User: The target is an antitoxin from Pseudomonas: MNSPLFSSVVAYAQQCERQLAEILHLRPNLDRKQVSAWVDEQSHARADSDPLQLLRLINAKVRSGKRLPWE
The starting design is a 90-residue minibinder: NNNPTEEEEKFIKQIVKILFQIRRIFDGDFSKEERRKRVREALKYIRELKEKVDSEEMIDIIKLVLRLLKSLVKEYLGDEELIKKIEELL

Predicted starting complex, target first:
């Protein structure tokens, strides 16, 4: 598919994957499935949420040594 | 200039939300019956999104997501009824 909108979807999804990879690199003991499940739950619970911002929040907490929302 | 409109940004976020939902269905510690239930829930969300969008480009992207879901259902569930439901939206 050769569409600017599709390219934007792919780029957004790639940014989410990069955030997840960084989170797991910084804290290897985390369960990838738990992070993904939390993002799924939050993104569907709130119409104004977005997966990338949720992952950036988790990344920021990991980088600052703060508690994760499910801990 | 490839900056998405506000409507396109909302759509992009909705598609990625669906992708996370699909990931959870097949990565999660769920029984096959729970996975089937969650596939039906995802299909309801995808159908509702498809009904709201008016762009051929958006519809094409939704169809790509449906083909991904169909492939996963075939591989991990082998559920012909769900496969037919997905095909009805394609």
């Amino acid at each position: 598919m050769n569409s600017p909108l599709f390219s934007s979807v792919v780029a957004y999804a790639q940014q989410c994957e990069r955030q997840l990879a960084e989170i797991l690199h910084l804290r290897p003991n985390l369960d990838r499935k738990q992070v993904s499940a939390w993002v799924d739950e939050q993104s569907h619970a709130r119409a104004d949420s977005d997966p990338l911002q949720l992952l950036r929040l988790i990344n920021a907490k990991v980088r600052s040594g703060k508690r994760l929302p499910w801990e | 200039n490839n900056n998405p409109t506000e409507e396109e940004e909302k759509f992009i976020k909705q598609i990625v939300k669906i992708l996370f939902q699909i990931r959870r269905i097949f990565d999660g510690d769920f029984s096959k019956e729970e996975r089937r239930k969650r596939v039906r829930e995802a299909l309801k969300y995808i159908r509702e999104l498809k009904e709201k969008v008016d762009s051929e480009e958006m519809i094409d992207i939704i169809k790509l997501v449906l083909r991904l879901l169909k492939s996963l259902v075939k591989e991990y569930l082998g559920d012909e009824e769900l496969i037919k439901k997905i095909e009805e939206l394609l």
Where do they meet?

Reply: The complexes are computer models, and every outcome is predicted from them, not measured. The binder's first helix runs from a largely nonpolar patch of the target (L5, V9, Y12, C16, V39, P51) to a charged region (R32, K33, D40, E41). Its second helix reaches target H44, and its third covers the target's N-terminal M1, S3, L5 and F6. Each mutant is compared with the parent sequence, meaning the best design so far.

User: What do the binder mutations K17H and D29E do?

Reply: They are predicted to impair binding severely. K17 hydrogen-bonds to the target backbone at S43, A47 and S49. The shorter histidine still rests against target S43 and P51 but bonds only to S49. Loop residue D29 just grazes target K33, and E29 has no stable partner, so position 17 is the likelier cause.

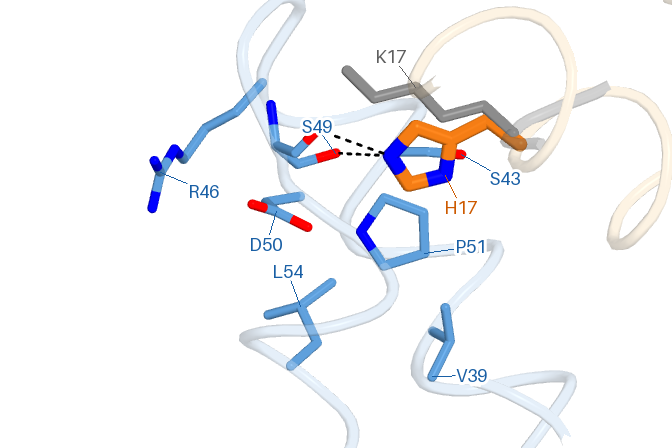
K17H, with the old side chain in gray, the new in orange, and target residues including S43, S49 and P51 in blue. These views use one predicted model apiece and draw its polar contacts as dashes; the description keeps to bonds found in a majority of the models.

User: And K17L with L64K?

Reply: This mutant scores below the parent sequence. Leucine at 17 lies against target S43, S49 and P51, but its side chain cannot form hydrogen bonds. In the third helix, lysine at 64 keeps contact with target F6 and loses M1. Binder D27 also loses its salt bridge to target R32.

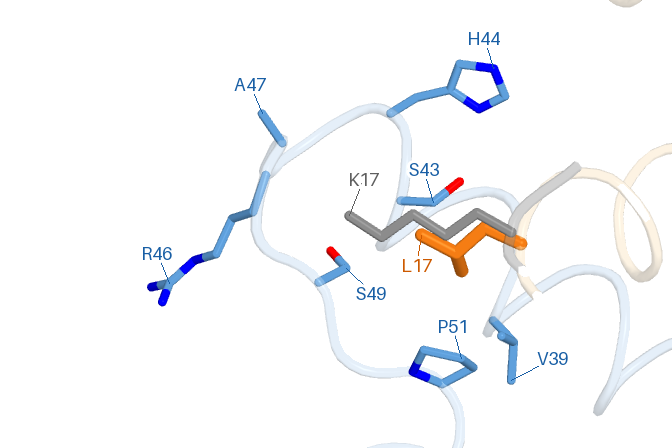
K17L among target residues including S43, A47, S49 and P51.

User: What about K13F and R24M?

Reply: The pair is predicted to impair binding. Phenylalanine at 13 touches target Y12, D50 and P51 but gives up the lysine's salt bridge to D50. R24 pairs with target D40 and E41, whereas methionine turns toward L20, R32 and S36. Removing positive charge next to these acids plausibly costs more than the new contacts return.

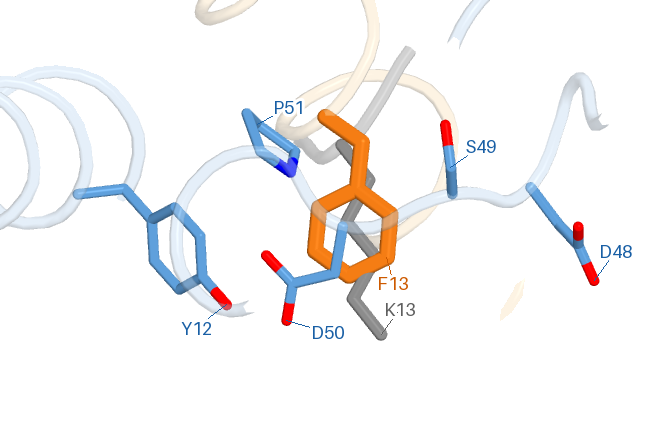
K13F beside target Y12, D50 and P51.

User: How do E8T and Y45F fare?

Reply: They score far below the parent sequence. E8 leans on target L5, and Y45, in the second helix, on target H44. Both replacements are shorter and hardly reach those partners. Binder I12 also loses target S8, and K17 its bond to target A47, suggesting that the disturbance spreads along the first helix.

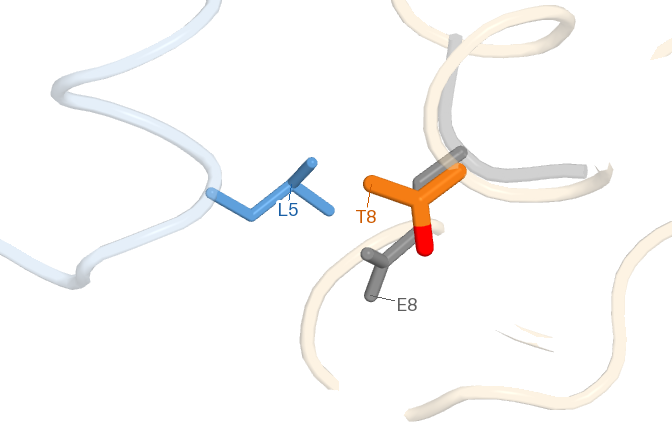
E8T next to target L5.

User: What happens with K13P and R24N?

Reply: Binding is predicted to be greatly impaired. Proline keeps contact with target Y12 but loses D50, while asparagine trades the salt bridges to target D40 and E41 for a hydrogen bond to the S36 backbone. Proline also lacks the amide hydrogen that a helix relies on, so it may distort the first helix.

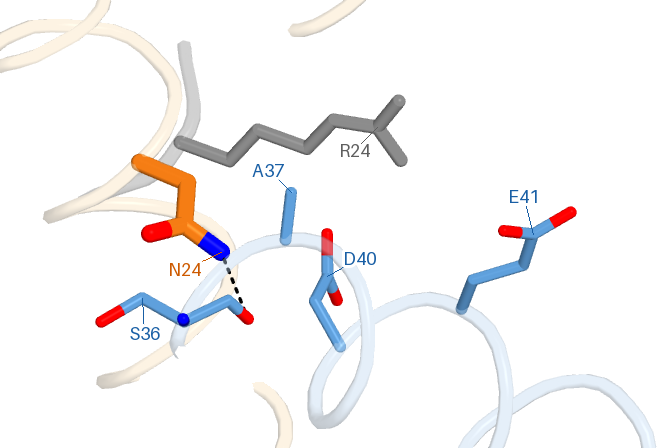
R24N with target S36, A37, D40 and E41.

User: And I12P with E57Y?

Reply: This mutant scores far below the parent sequence. I12 nestles among target L5, S8, V9 and Y12, and E57 hydrogen-bonds to target S3 and the L5 backbone. The mutant cannot be placed reliably on the target, so its contacts are unknown. A helix disrupted by proline and the loss of the glutamate's bonds are both possible causes.

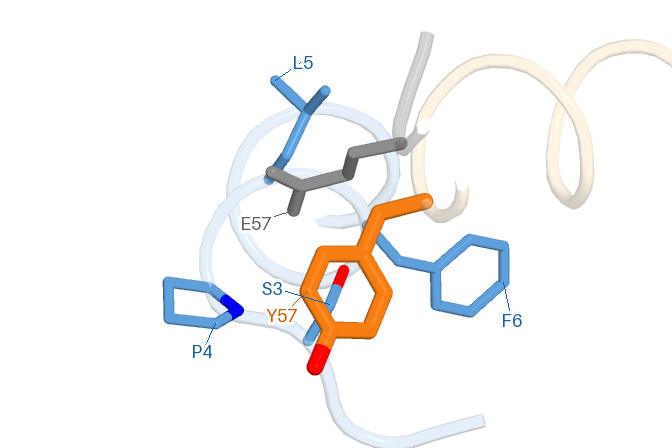
E57Y near target S3, P4, L5 and F6.

User: What do R24D and L64D do?

Reply: They are predicted to impair binding sharply. Aspartate at 24 puts a negative charge close to target D40, presumably turning attraction into repulsion. Aspartate at 64 only skims target F6, where leucine covers both M1 and F6.

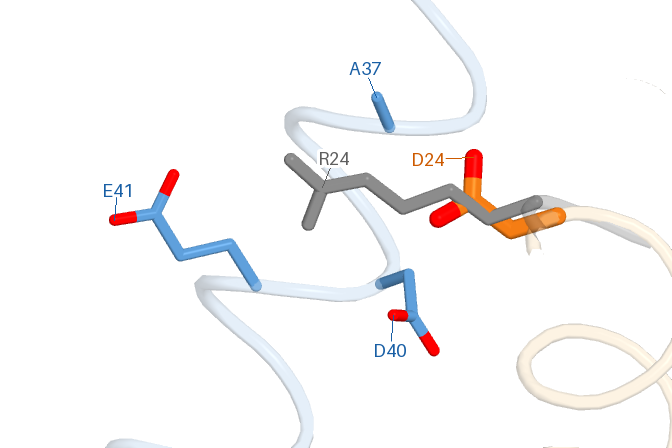
R24D facing target A37, D40 and E41.

User: What if K17L comes with R23H?

Reply: That combination scores far below the parent sequence. Leucine again forfeits the bonds to the target backbone. Histidine at 23 hydrogen-bonds to target R32, replacing a close approach of like charges, but loses the salt bridge to target E17. The drop is larger than when K17L accompanies L64K, hinting that R23H is the costlier companion.

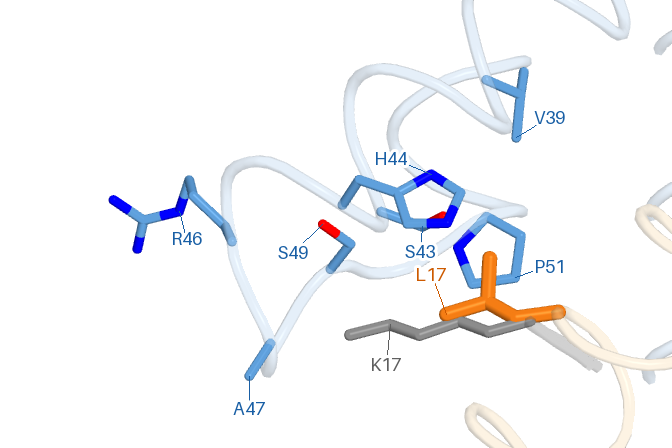
K17L with target S43, R46, A47, S49 and P51.

User: How about R24L and Y45E?

Reply: These are predicted to impair binding heavily. Leucine stays against target A37 and D40 without the arginine's salt bridges, and glutamate at 45 exchanges the ring's contact with target H44 for a hydrogen bond. Nonpolar contact at 24 seems a poor substitute for charge, though Y45E may share the blame.

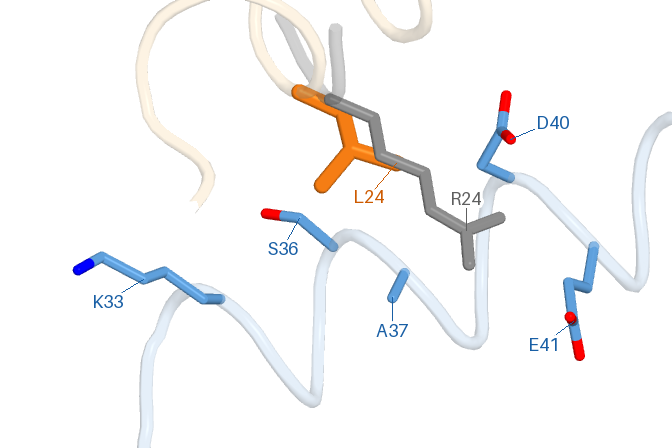
R24L alongside target A37, D40 and E41.

User: And D60R with I61L?

Reply: The mutant scores far below the parent sequence. Both positions are in the third helix. Arginine touches target M1 as aspartate does, and leucine retains target L5 and F6 while losing M1. So small a change in contacts does not readily explain the result.

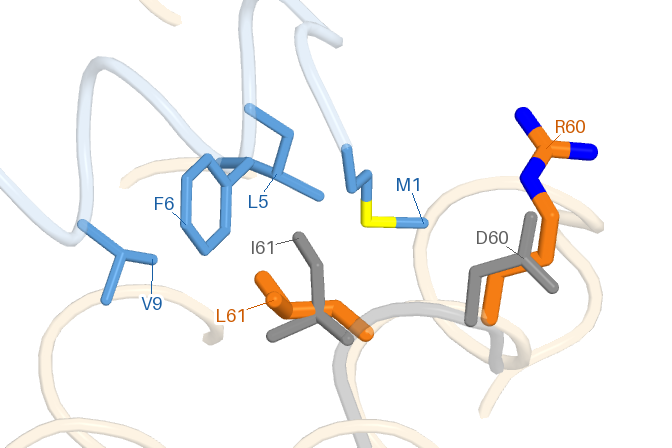
I61L and D60R with target M1, L5, F6 and V9.

User: What comes of N2Y and L64M?

Reply: They score about level with the parent sequence and are not kept. N2, in the binder's opening loop, has no lasting contact, whereas tyrosine reaches target P4, L5 and S8. Methionine at 64 covers target M1 and F6 just as leucine does. The added contact brings no evident net gain.

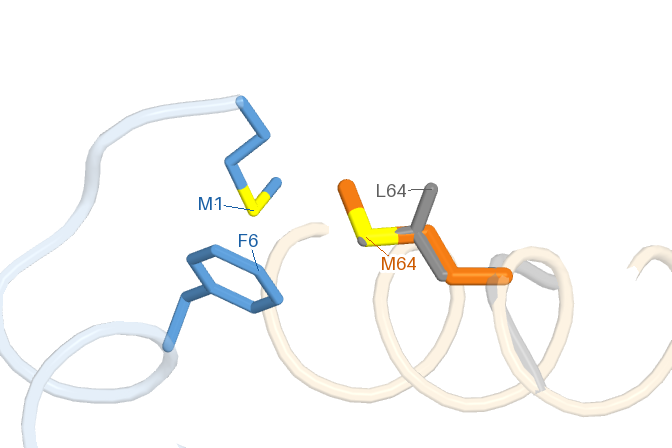
L64M against target M1 and F6.

User: What about R24W and D60L?

Reply: Together they are predicted to impair binding severely. Tryptophan lies along target K33, A37 and D40 but cannot form the arginine's salt bridges, and the backbone of binder D27 loses its hydrogen bond to K33. Leucine at 60 preserves the contact with target M1, which points to position 24 as the likelier cause.

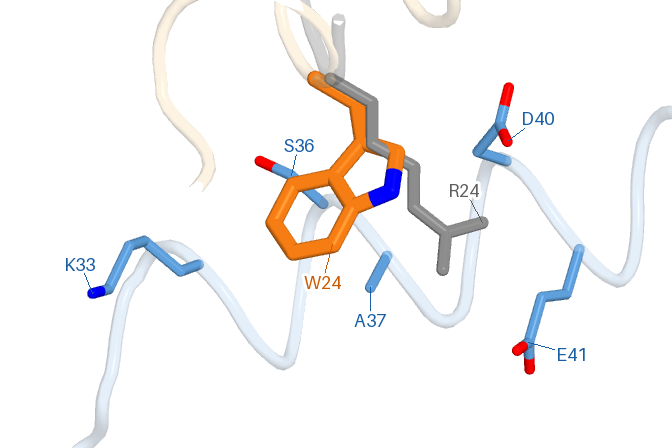
R24W near target K33, A37, D40 and E41.

User: How do Q21R and D27E fare?

Reply: They are predicted to improve binding, and this mutant becomes the parent sequence. Q21 simply rests against target H44. Arginine keeps that contact, hydrogen-bonds to H44 and forms a salt bridge with target D40. E27 retains the bond from its own backbone to target K33, though this model lacks the salt bridge to target R32 and the contact of binder Y45 with H44. Extra positive charge beside D40 is a plausible source of the gain, but neither mutation appears alone.

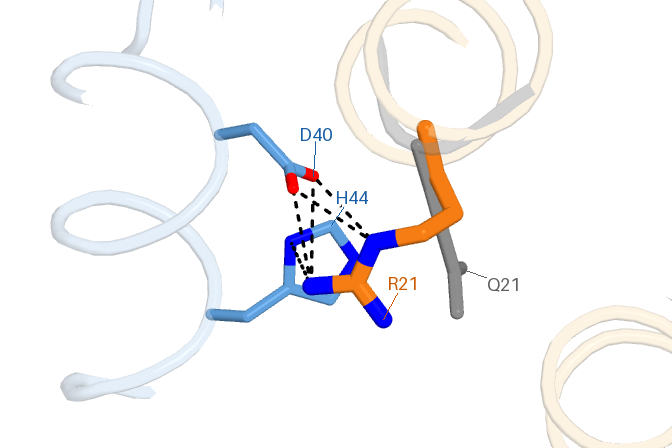
Q21R with target D40 and H44.

User: And K13I with V16M?

Reply: This mutant scores above the new parent sequence, so both mutations are carried forward too. Isoleucine at 13 stays against target Y12 and D50 without the salt bridge. V16 touches target Y12 and P51, while the longer methionine extends along Y12, A13 and C16. Better filling of this nonpolar patch may outweigh the lost charge pairing, which also includes binder D29 with target K33.

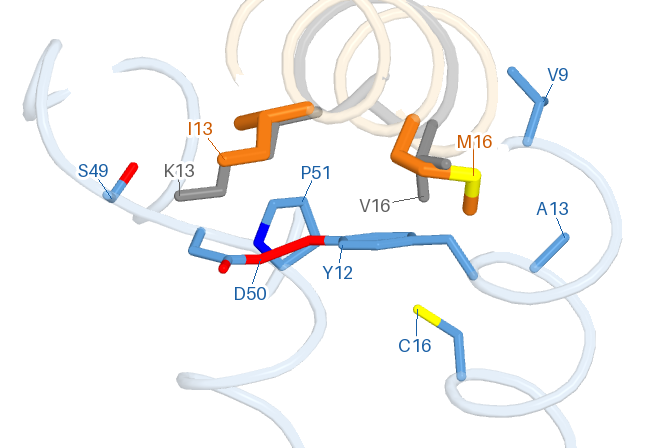
V16M and K13I among target Y12, A13, C16, D50 and P51.

User: What do E8R and R23W do?

Reply: They are predicted to impair binding greatly, so the parent sequence stands. Arginine at 8 keeps target L5 and adds hydrogen bonds to S8 and the P4 backbone. Tryptophan at 23 settles against target L20, R32 and S36, giving up the salt bridge to target E17. Binder M16 also loses target C16, and K17 a bond to the target backbone at R46. These losses apparently outweigh the additions.

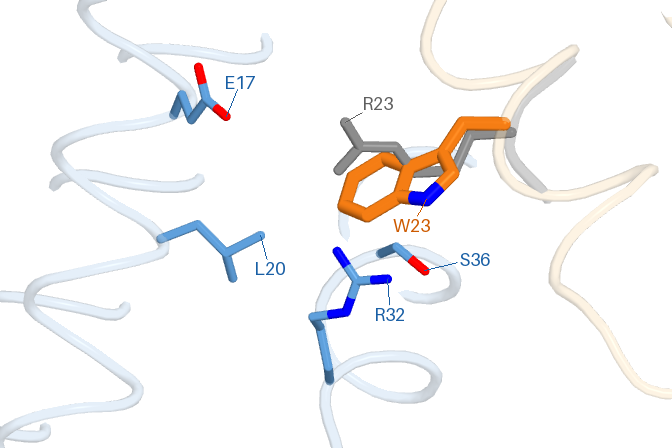
R23W beside target E17, L20, R32 and S36.

User: What happens with E9Q and L64V?

Reply: Predicted binding is essentially unchanged, and neither mutation is kept. Position 9 has no consistent target partner as glutamate or glutamine. Valine at 64 only brushes target M1 and F6, and binder I13 loses target Y12, suggesting that close contact at 64 is not essential.

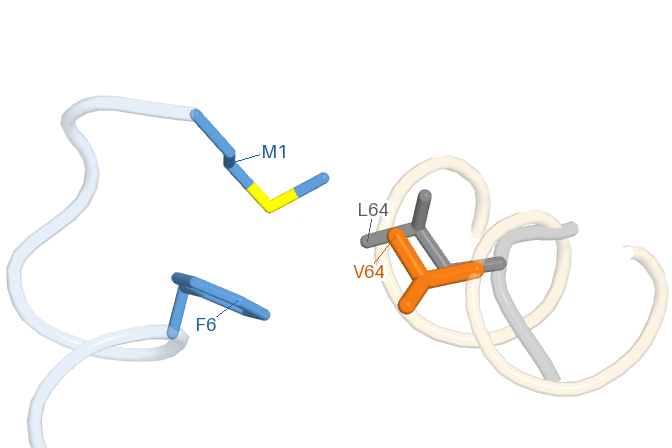
L64V next to target M1 and F6.

User: Which design is best overall?

Reply: The one carrying K13I, V16M, Q21R and D27E. It scores above the starting design, and its interface is modelled with confidence. In this model, binder E27 pairs with target R32 and Y45 touches target H44, so their earlier losses are uncertain.

Its sequence is: NNNPTEEEEKFIIQIMKILFRIRRIFEGDFSKEERRKRVREALKYIRELKEKVDSEEMIDIIKLVLRLLKSLVKEYLGDEELIKKIEELL

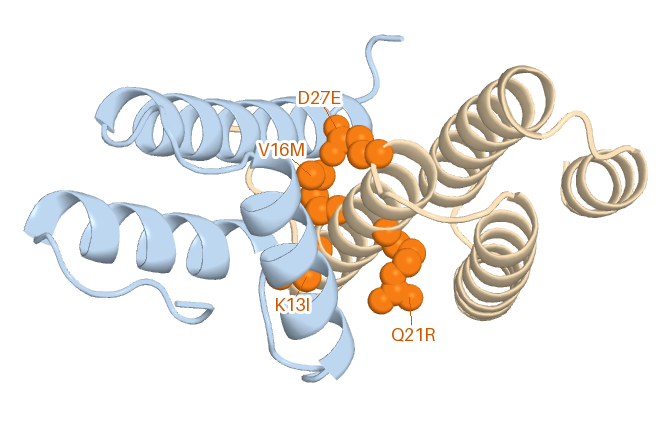
The whole final complex, with the target in pale blue, the binder in pale orange, and the side chains changed by K13I, V16M, Q21R and D27E as orange spheres.

User: What does this target want from a binder?

Reply: The predictions favor a first helix with a nonpolar stretch followed by long, positive side chains. Binder F11, I12, I13, M16 and F20 cover the patch around target L5, Y12, C16 and P51. K17 bonds to the target backbone at S43, R46, A47 and S49, R21 and R24 meet the acidic region at target D40 and E41, and R23 pairs with target E17. In the third helix, E57 supplies hydrogen bonds, and M58 and I61 nonpolar contact, near the target's N-terminus, while position 64 tolerates methionine or valine.

Because the mutations come in pairs, individual roles remain inferences. Still, every mutant that replaces binder K17, R23 or R24 scores lower, even when it adds nonpolar contact. The predictions favor keeping those charges, avoiding an acidic side chain opposite target D40, and leaving proline out of the middle of the first helix.